The starting design was a 69-residue minibinder whose two helices lay against a t-SNARE coiled-coil homology domain-containing protein from Candidatus Falkowbacteria, possibly represented here by a single domain. All structures and binding effects were computed rather than measured, and may be mistaken.

Target sequence: MENTHPTIQDVLQAVNATTESTNKQFAQIQEQFNDVLQSVNTASELTQKQFDHVQEQFDHVQGQFDQMQGQITEINETMATKADLADLVTKDYLDNKLADLRGDLVVLTRKEDTKLKKLVDILTTKNLLSPEEKEVIFALEPFPKTRL

Starting binder sequence: LEELRRMFETMKMRFELLRGFAQSRADAIEDSGDESPEAQGNLRLLKAVAQIAADDVRMYQDFLDELSN

The two are predicted to dock like this:
């Protein structure tokens, strides 16, 4: 069983193979980096627009609440007619609007949770985030579990 | 409204934990002095994730401030 000395050609092939593997890993990391950034930028832009819409709805609900308080004051000073009551923002309308707003915010927050899971998965796959660190993050539950 | 506040606070804390863990790992790579392409790629990824998480923490804090008047 004779050991043969590696030739200069053997050493050159090993160096070239290592270099190619390293360059491939670098390209894959850059692709993953670009994918993460573009995915987050797109989601962040959409999420920002949806939060802006939610903010506008919140301001609208606030304005309707203030209008309702003013109408209650006016009713106290002058007996409301039936027509005046038809113009009032009803509790049912406000409750429905707040429920819609709540639903929109939950949907947006679930999309953000998906983004978080993708980021955690990327780092965990590369062993840049430990399973214990992942557990610490996900022990914080933002959504109700027991809904009937 | 209080359930929404708790939901946003919890999401803010999740992203802050992710930011902290990502930054800690990035700091460890910088402190090691490893300049290999793999380590540098991991460093860029970790810094990008930390920045994304920091932006989300700020966004949730801004919205929580709005809910508080």
């Amino acid at each position: 069983m004779e050991n043969t000395h590696p030739t200069i050609q053997d050493v050159l092939q090993a160096v070239n193979a290592t270099t190619e593997s390293t360059n491939k890993q670098f390209a894959q990391i850059q692709e993953q980096f670009n994918d993460v950034l573009q995915s987050v930028n797109t989601a962040s832009e959409l999420t920002q627009k949806q939060f802006d819409h939610v903010q506008e709805q919140f301001d609208h609900v606030q304005g309707q609440f203030d209008q309702m308080q003013g109408q209650i004051t006016e009713i106290n000073e002058t007996m409301a007619t039936k027509a005046d009551l038809a113009d009032l923002v009803t509790k049912d309308y406000l409750d429905n609007k707040l429920a819609d707003l709540r639903g929109d915010l939950v949907v947006l927050t679930r999309k953000e949770d998906t983004k978080l899971k993708k980021l955690v998965d990327i780092l965990t796959t590369k062993n840049l985030l430990s399973p214990e660190e992942k557990e610490v993050i996900f022990a914080l539950e933002p959504f109700p579990k027991t809904r009937l | 409204l209080e359930e929404l506040r708790r939901m946003f606070e919890t999401m803010k804390m999740r992203f802050e934990l992710l930011r902290g863990f990502a930054q800690s790992r990035a700091d460890a790579i910088e402190d090691s002095g490893d300049e290999s392409p793999e380590a540098q790629g991991n460093l860029r990824l970790l810094k990008a994730v930390a920045q994304i998480a920091a932006d989300d923490v700020r966004m949730y804090q801004d919205f929580l401030d709005e809910l508080s008047n």

The binder's first helix ran along the target from Arg102 to Phe143. Binder Met7, Met11, Phe15, Leu18 and Phe21 made largely nonpolar contacts, while Arg14 formed salt bridges with target Asp113 and Glu141 and hydrogen bonds to the backbone of Ile137, Phe138 and Leu140. The second helix rested on target Leu119, Ile122 and Leu123 and reached across to an earlier helical stretch, including Leu37 and Phe51. Each candidate was made from, and compared with, the parent sequence, the most favorable design up to that point. Substitutions always refer to the binder.

Arg14→Tyr/Leu45→Phe was predicted to weaken binding greatly. Tyr14 could hydrogen-bond to target Asp113, but the arginine's salt bridges and backbone hydrogen bonds were gone. Phe45 stayed against target Ile122 and Leu123 and exchanged Lys126 for Leu37. Removing a positive charge from an acidic site seemed the likelier cause, although the pair did not separate the two effects. Neither was kept.

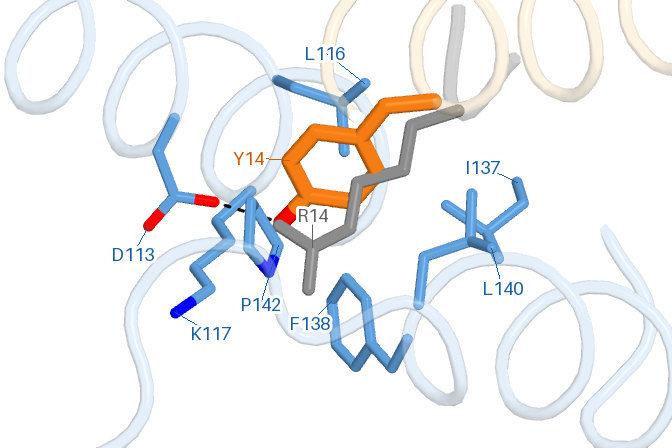
Arg14→Tyr near target Asp113, Ile137, Phe138 and Leu140, with the old side chain gray, the new one orange and target residues blue. In every panel, a dashed line is a polar contact in that particular model; the text counts only contacts that most of the models share.

Phe15→Trp gave a predicted gain. The phenylalanine had lain against target Lys115 and Leu116, and the larger indole ring held both while extending to Leu119. Nearby, binder Leu18 shifted from target Leu116 to Val120, and binder Phe63 lost touch with target Phe51. Fuller coverage of the nonpolar helix face probably accounted for the gain, and Trp15 entered the parent sequence.

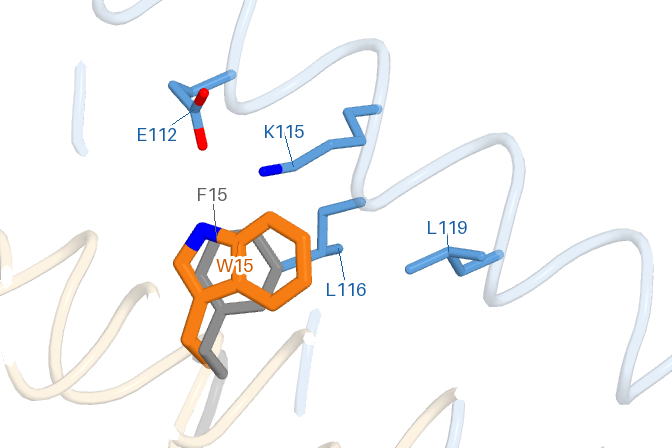
Phe15→Trp beside target Lys115, Leu116 and Leu119.

Glu3→Tyr left predicted binding essentially unchanged. A salt bridge to target Arg102 gave way to ring contacts with Arg102 and Val106. The new packing may have offset the lost charge pair, or this position at the end of the helix may have contributed little either way. Glu3 was retained.

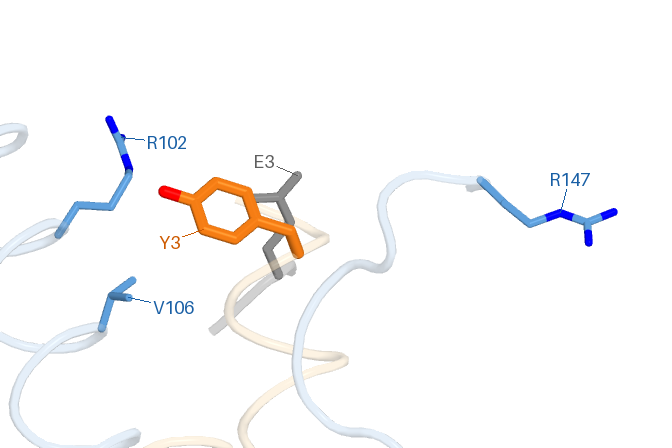
Glu3→Tyr with target Arg102 and Val106.

With Glu38→Ile, the binder was about as likely to bind as before, by the model. Both side chains leaned on target Phe26, so the more hydrophobic residue found no new partner. The parent sequence stayed as it was.

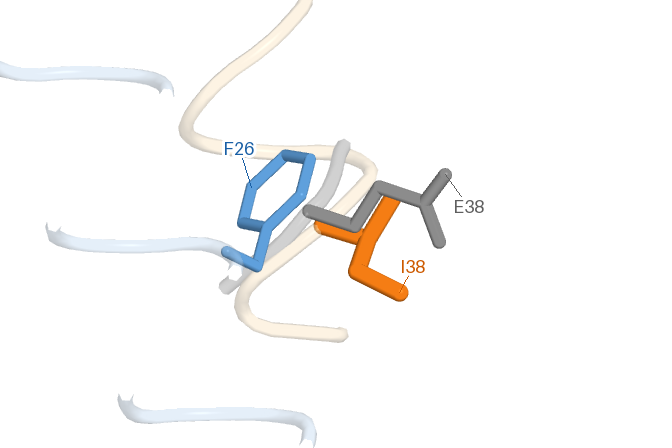
Glu38→Ile next to target Phe26.

Arg14→Phe was predicted to destabilize the complex severely. The model could not place this candidate on the target with confidence, so its contacts could not be read. A phenyl ring can neither pair with target Asp113 and Glu141 nor donate hydrogen bonds to the backbone around Phe138. Made alone, this substitution showed that losing the arginine could be enough for a large predicted loss, and it was discarded.

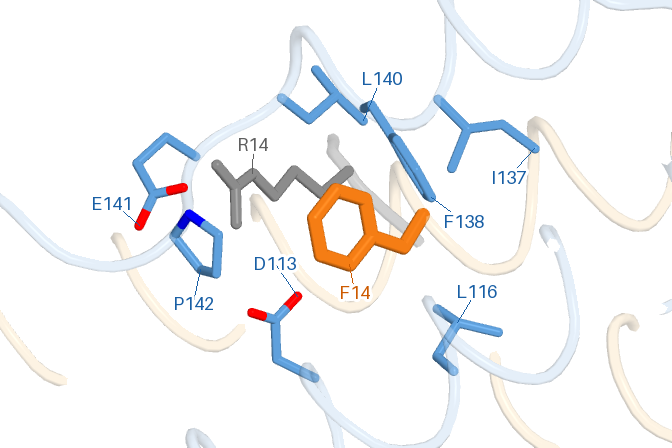
Arg14→Phe among target Asp113, Ile137, Phe138, Leu140 and Glu141.

Arg6→Leu/Glu66→Gln made no appreciable difference to predicted binding. Leu6 gave up a hydrogen bond to the backbone of target Glu141 and found no lasting partner. Gln66 still touched target Gln55, without the negative charge that had sat near target Asp59. A small loss and a small relief may have cancelled, or both may have been negligible. The pair was not adopted.

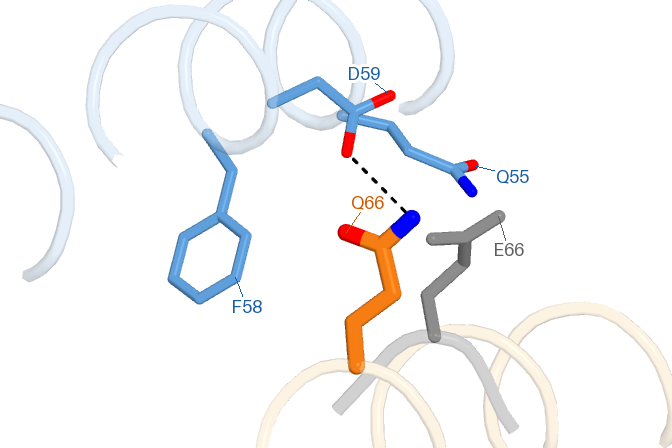
Glu66→Gln near target Gln55, Phe58 and Asp59.

For Leu4→Arg/Trp15→Tyr, the result was a large predicted loss. Leu4 had lain against target Arg102 and Leu105. Arg4 kept Leu105 but turned to Phe58, and the salt bridge from binder Glu3 to Arg102 disappeared, perhaps because a second arginine was unwelcome there. Tyr15 hydrogen-bonded to target Glu112 but no longer reached Leu119. Either substitution could have been responsible, and Leu4 and Trp15 both stayed.

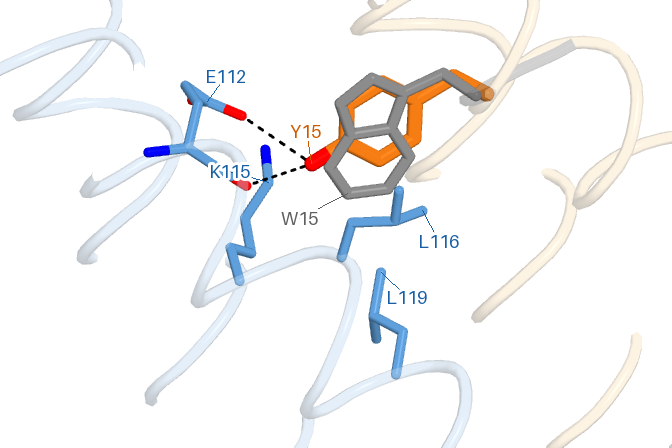
Trp15→Tyr with target Glu112, Lys115, Leu116 and Leu119.

Phe21→Arg made the design less likely to bind, by the model. The phenyl ring had covered target Leu129, Glu133, Val136 and Ile137. Arginine kept the first two and formed a salt bridge with Glu133, but left Val136 and Ile137. A charge pair apparently could not repay the lost hydrophobic packing, so Phe21 remained.

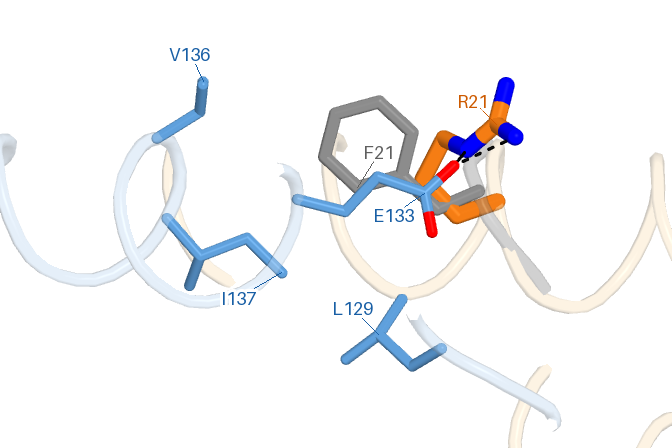
Phe21→Arg against target Leu129, Glu133, Val136 and Ile137.

Arg44→Lys was predicted to be neutral. The arginine had only grazed target Asn34, and the lysine made no consistent contact with the target. A swap that preserved charge at the rim of the interface had little to disturb, and it was not carried forward.

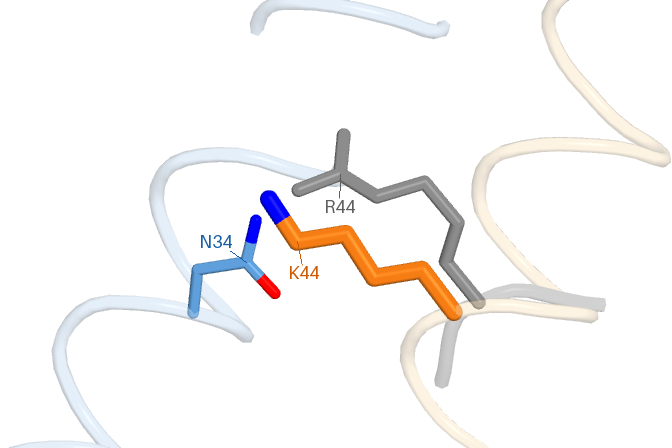
Arg44→Lys near target Asn34.

Ala22→Met/Met59→Ser was predicted to diminish binding sharply. Met22 reached target Leu123 and Leu129, where alanine had only brushed Leu123, but the hydrogen bonds from binder Arg25 to the backbone of target Asn127 and from binder Asn42 to target Lys126 were lost. Met59 had spanned target Gln48, Phe51 and Glu112, whereas the short serine scarcely reached Gln48. Crowding at one site and a gap at the other were both plausible causes. Both substitutions were dropped.

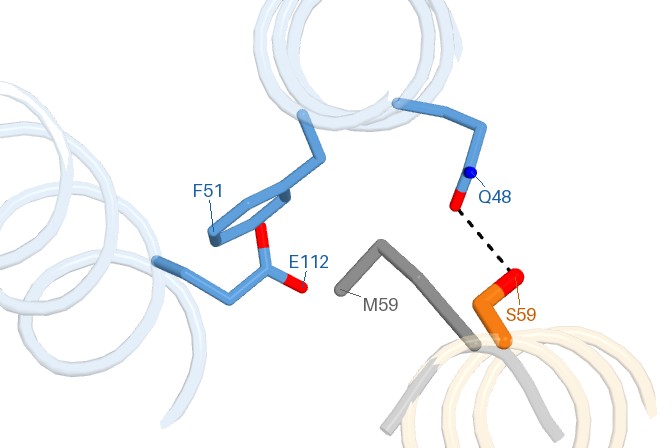
Met59→Ser with target Gln48, Phe51 and Glu112.

Phe63→Leu was predicted to stabilize the complex. In the parent sequence the ring had rested on target Gln55 and Leu105, while the smaller leucine settled against Phe51. It may have fitted that aromatic surface more comfortably. The contacts explained the gain only partly, since binder Arg25 also lost its salt bridge to target Glu133 and its hydrogen bond to the Leu128 backbone. Leu63 joined Trp15 in the parent sequence.

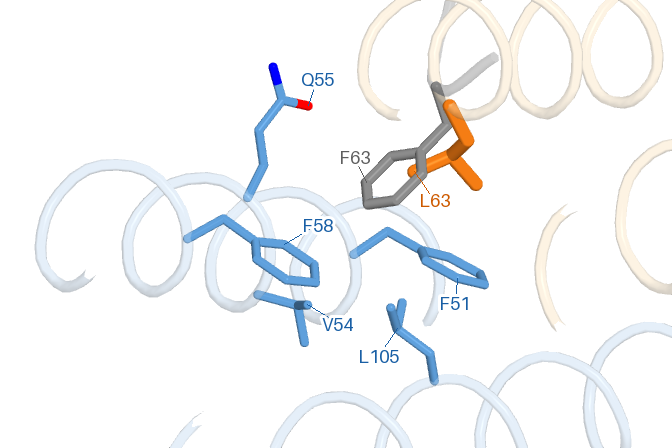
Phe63→Leu among target Phe51, Gln55 and Leu105.

The candidate carrying Asn42→Val/Val49→Trp was far less likely to bind, by the model. Val42 still touched target Leu128 but could not replace the asparagine's hydrogen bond to Lys126. Trp49 added target Val36, Leu37 and Leu119 to the valine's contact with Leu123, while binder Leu45 lost target Ile122. The bulky ring may have displaced its neighbors, though its effect could not be separated from that of the missing hydrogen bond. The parent sequence was kept.

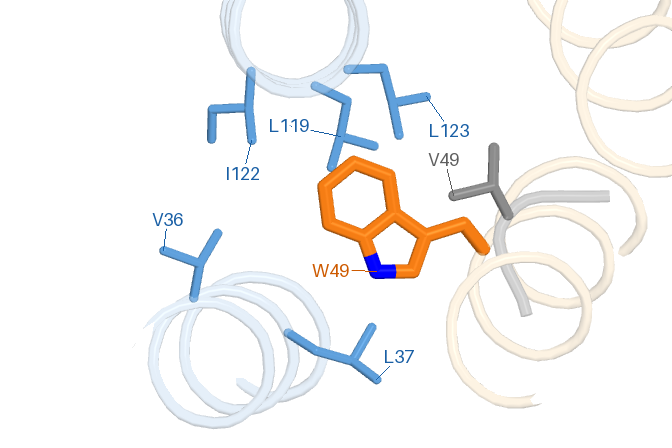
Val49→Trp with target Val36, Leu37, Leu119 and Leu123.

Glu38→Gln brought neither a predicted gain nor a predicted loss. The glutamine did not maintain the contact with target Phe26, which suggested that neither this contact nor the charge mattered much. Glu38 stayed.

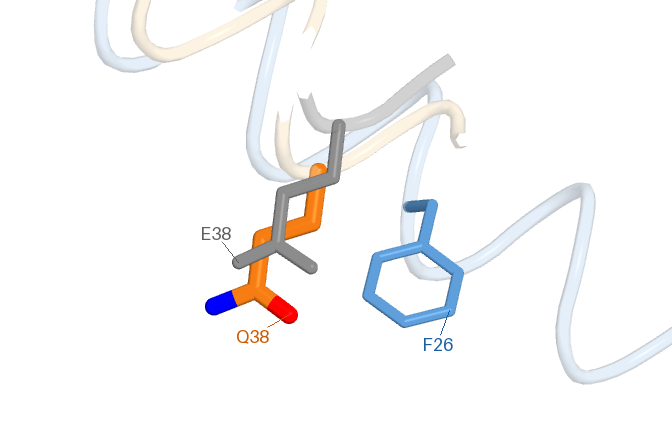
Glu38→Gln near target Phe26.

Glu38→Leu/Glu66→Gln also left predicted binding about level. Leu38 only skimmed target Phe26 and Lys126, and Gln66 again removed the negative charge beside target Asp59. Position 38 had now tolerated acidic, neutral polar and aliphatic side chains, and easing the apparent repulsion at position 66 had shown no benefit in either pairing. Neither substitution was taken up.

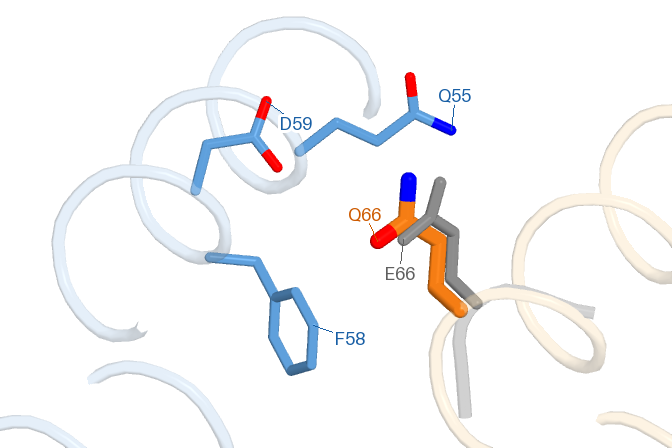
Glu66→Gln beside target Gln55, Phe58 and Asp59.

Met59→Glu was predicted to weaken binding. Glutamate kept the contact with target Phe51 but lost those with Gln48 and Glu112. A carboxylate was probably a poor match for a site between an aromatic ring and another acid. As with the earlier serine, a polar replacement covered less of the target than the long, nonpolar methionine, which was retained.

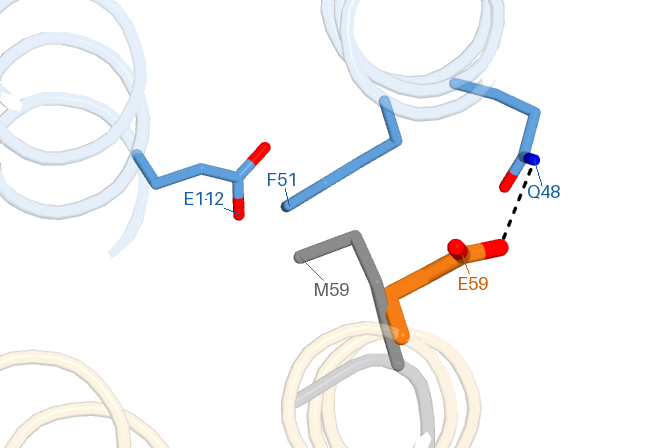
Met59→Glu among target Gln48, Phe51 and Glu112.

Val57→Ile/Tyr60→Phe was predicted to boost binding. Position 57 had no persistent target contact with either side chain. Phe60 kept the tyrosine's contact with target Glu112 and added Thr109. Removing the hydroxyl may have let the ring sit closer, while isoleucine may have helped the binder's own helix or core, but neither was tried alone. Both passed into the parent sequence.

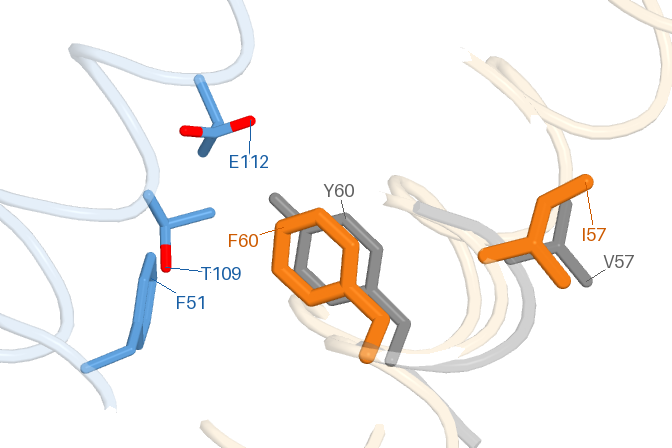
Tyr60→Phe and Val57→Ile, with target Phe51, Thr109 and Glu112.

Arg14→Leu/Phe60→Tyr produced a steep predicted loss. Leu14 preserved nonpolar contacts with target Ile137, Leu140 and Pro142, but none of the arginine's salt bridges or backbone hydrogen bonds. Tyr60 gave up target Thr109. The reversion may have contributed, but the size of the loss matched the other candidates lacking Arg14, suggesting that packing alone could not satisfy that site. Neither was kept.

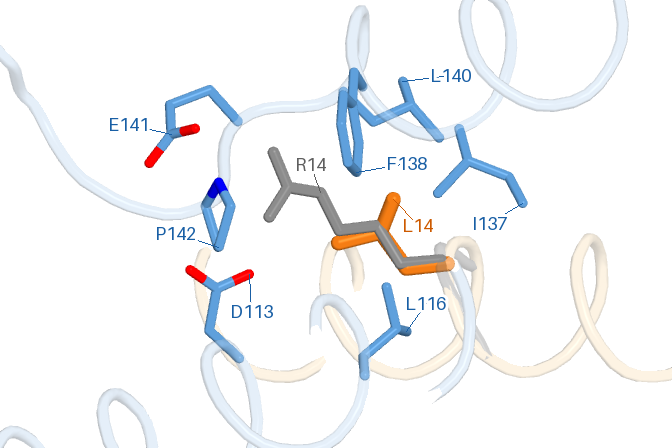
Arg14→Leu with target Asp113, Ile137, Leu140, Glu141 and Pro142.

The best design overall carried Phe15→Trp/Val57→Ile/Tyr60→Phe/Phe63→Leu. It was far more likely to bind than the starting design, by the model, and its interface was predicted with confidence.

Final binder sequence: LEELRRMFETMKMRWELLRGFAQSRADAIEDSGDESPEAQGNLRLLKAVAQIAADDIRMFQDLLDELSN

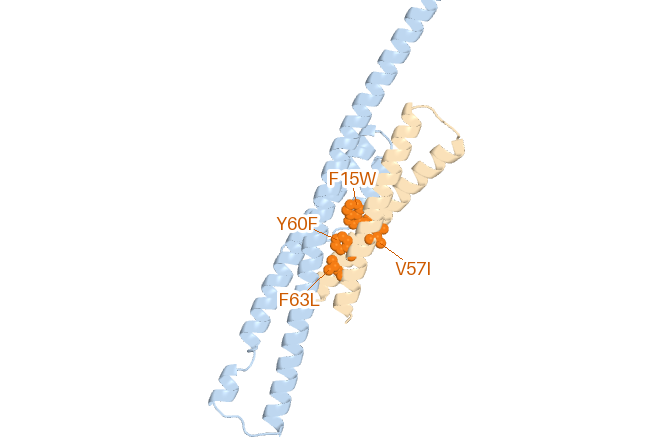
The final complex, with the target pale blue, the binder pale orange and side chains that differ from the start as orange spheres.

Against this target, the predictions favored above all an arginine at binder position 14, able to pair with target Asp113 and Glu141 and hydrogen-bond to the neighboring backbone. Around it they favored hydrophobic side chains: tryptophan at 15 reaching target Leu119, phenylalanine at 21 over target Val136 and Ile137, and methionine at 59 and leucine at 63 against target Phe51. Phenylalanine at 60, beside target Thr109, was favored together with isoleucine at 57. Binder Met7, Met11 and Leu18 also lined the interface but were never varied.

The predictions argued against aromatic or aliphatic replacements for Arg14, and against placing charge on the nonpolar patches under positions 21 and 59. More tentatively, because the evidence came from paired substitutions, they favored keeping binder Leu4 and Asn42 and avoiding extra bulk at 22 and 49. Peripheral binder positions 3, 6, 38, 44 and 66 tolerated the substitutions tried but offered no predicted gain.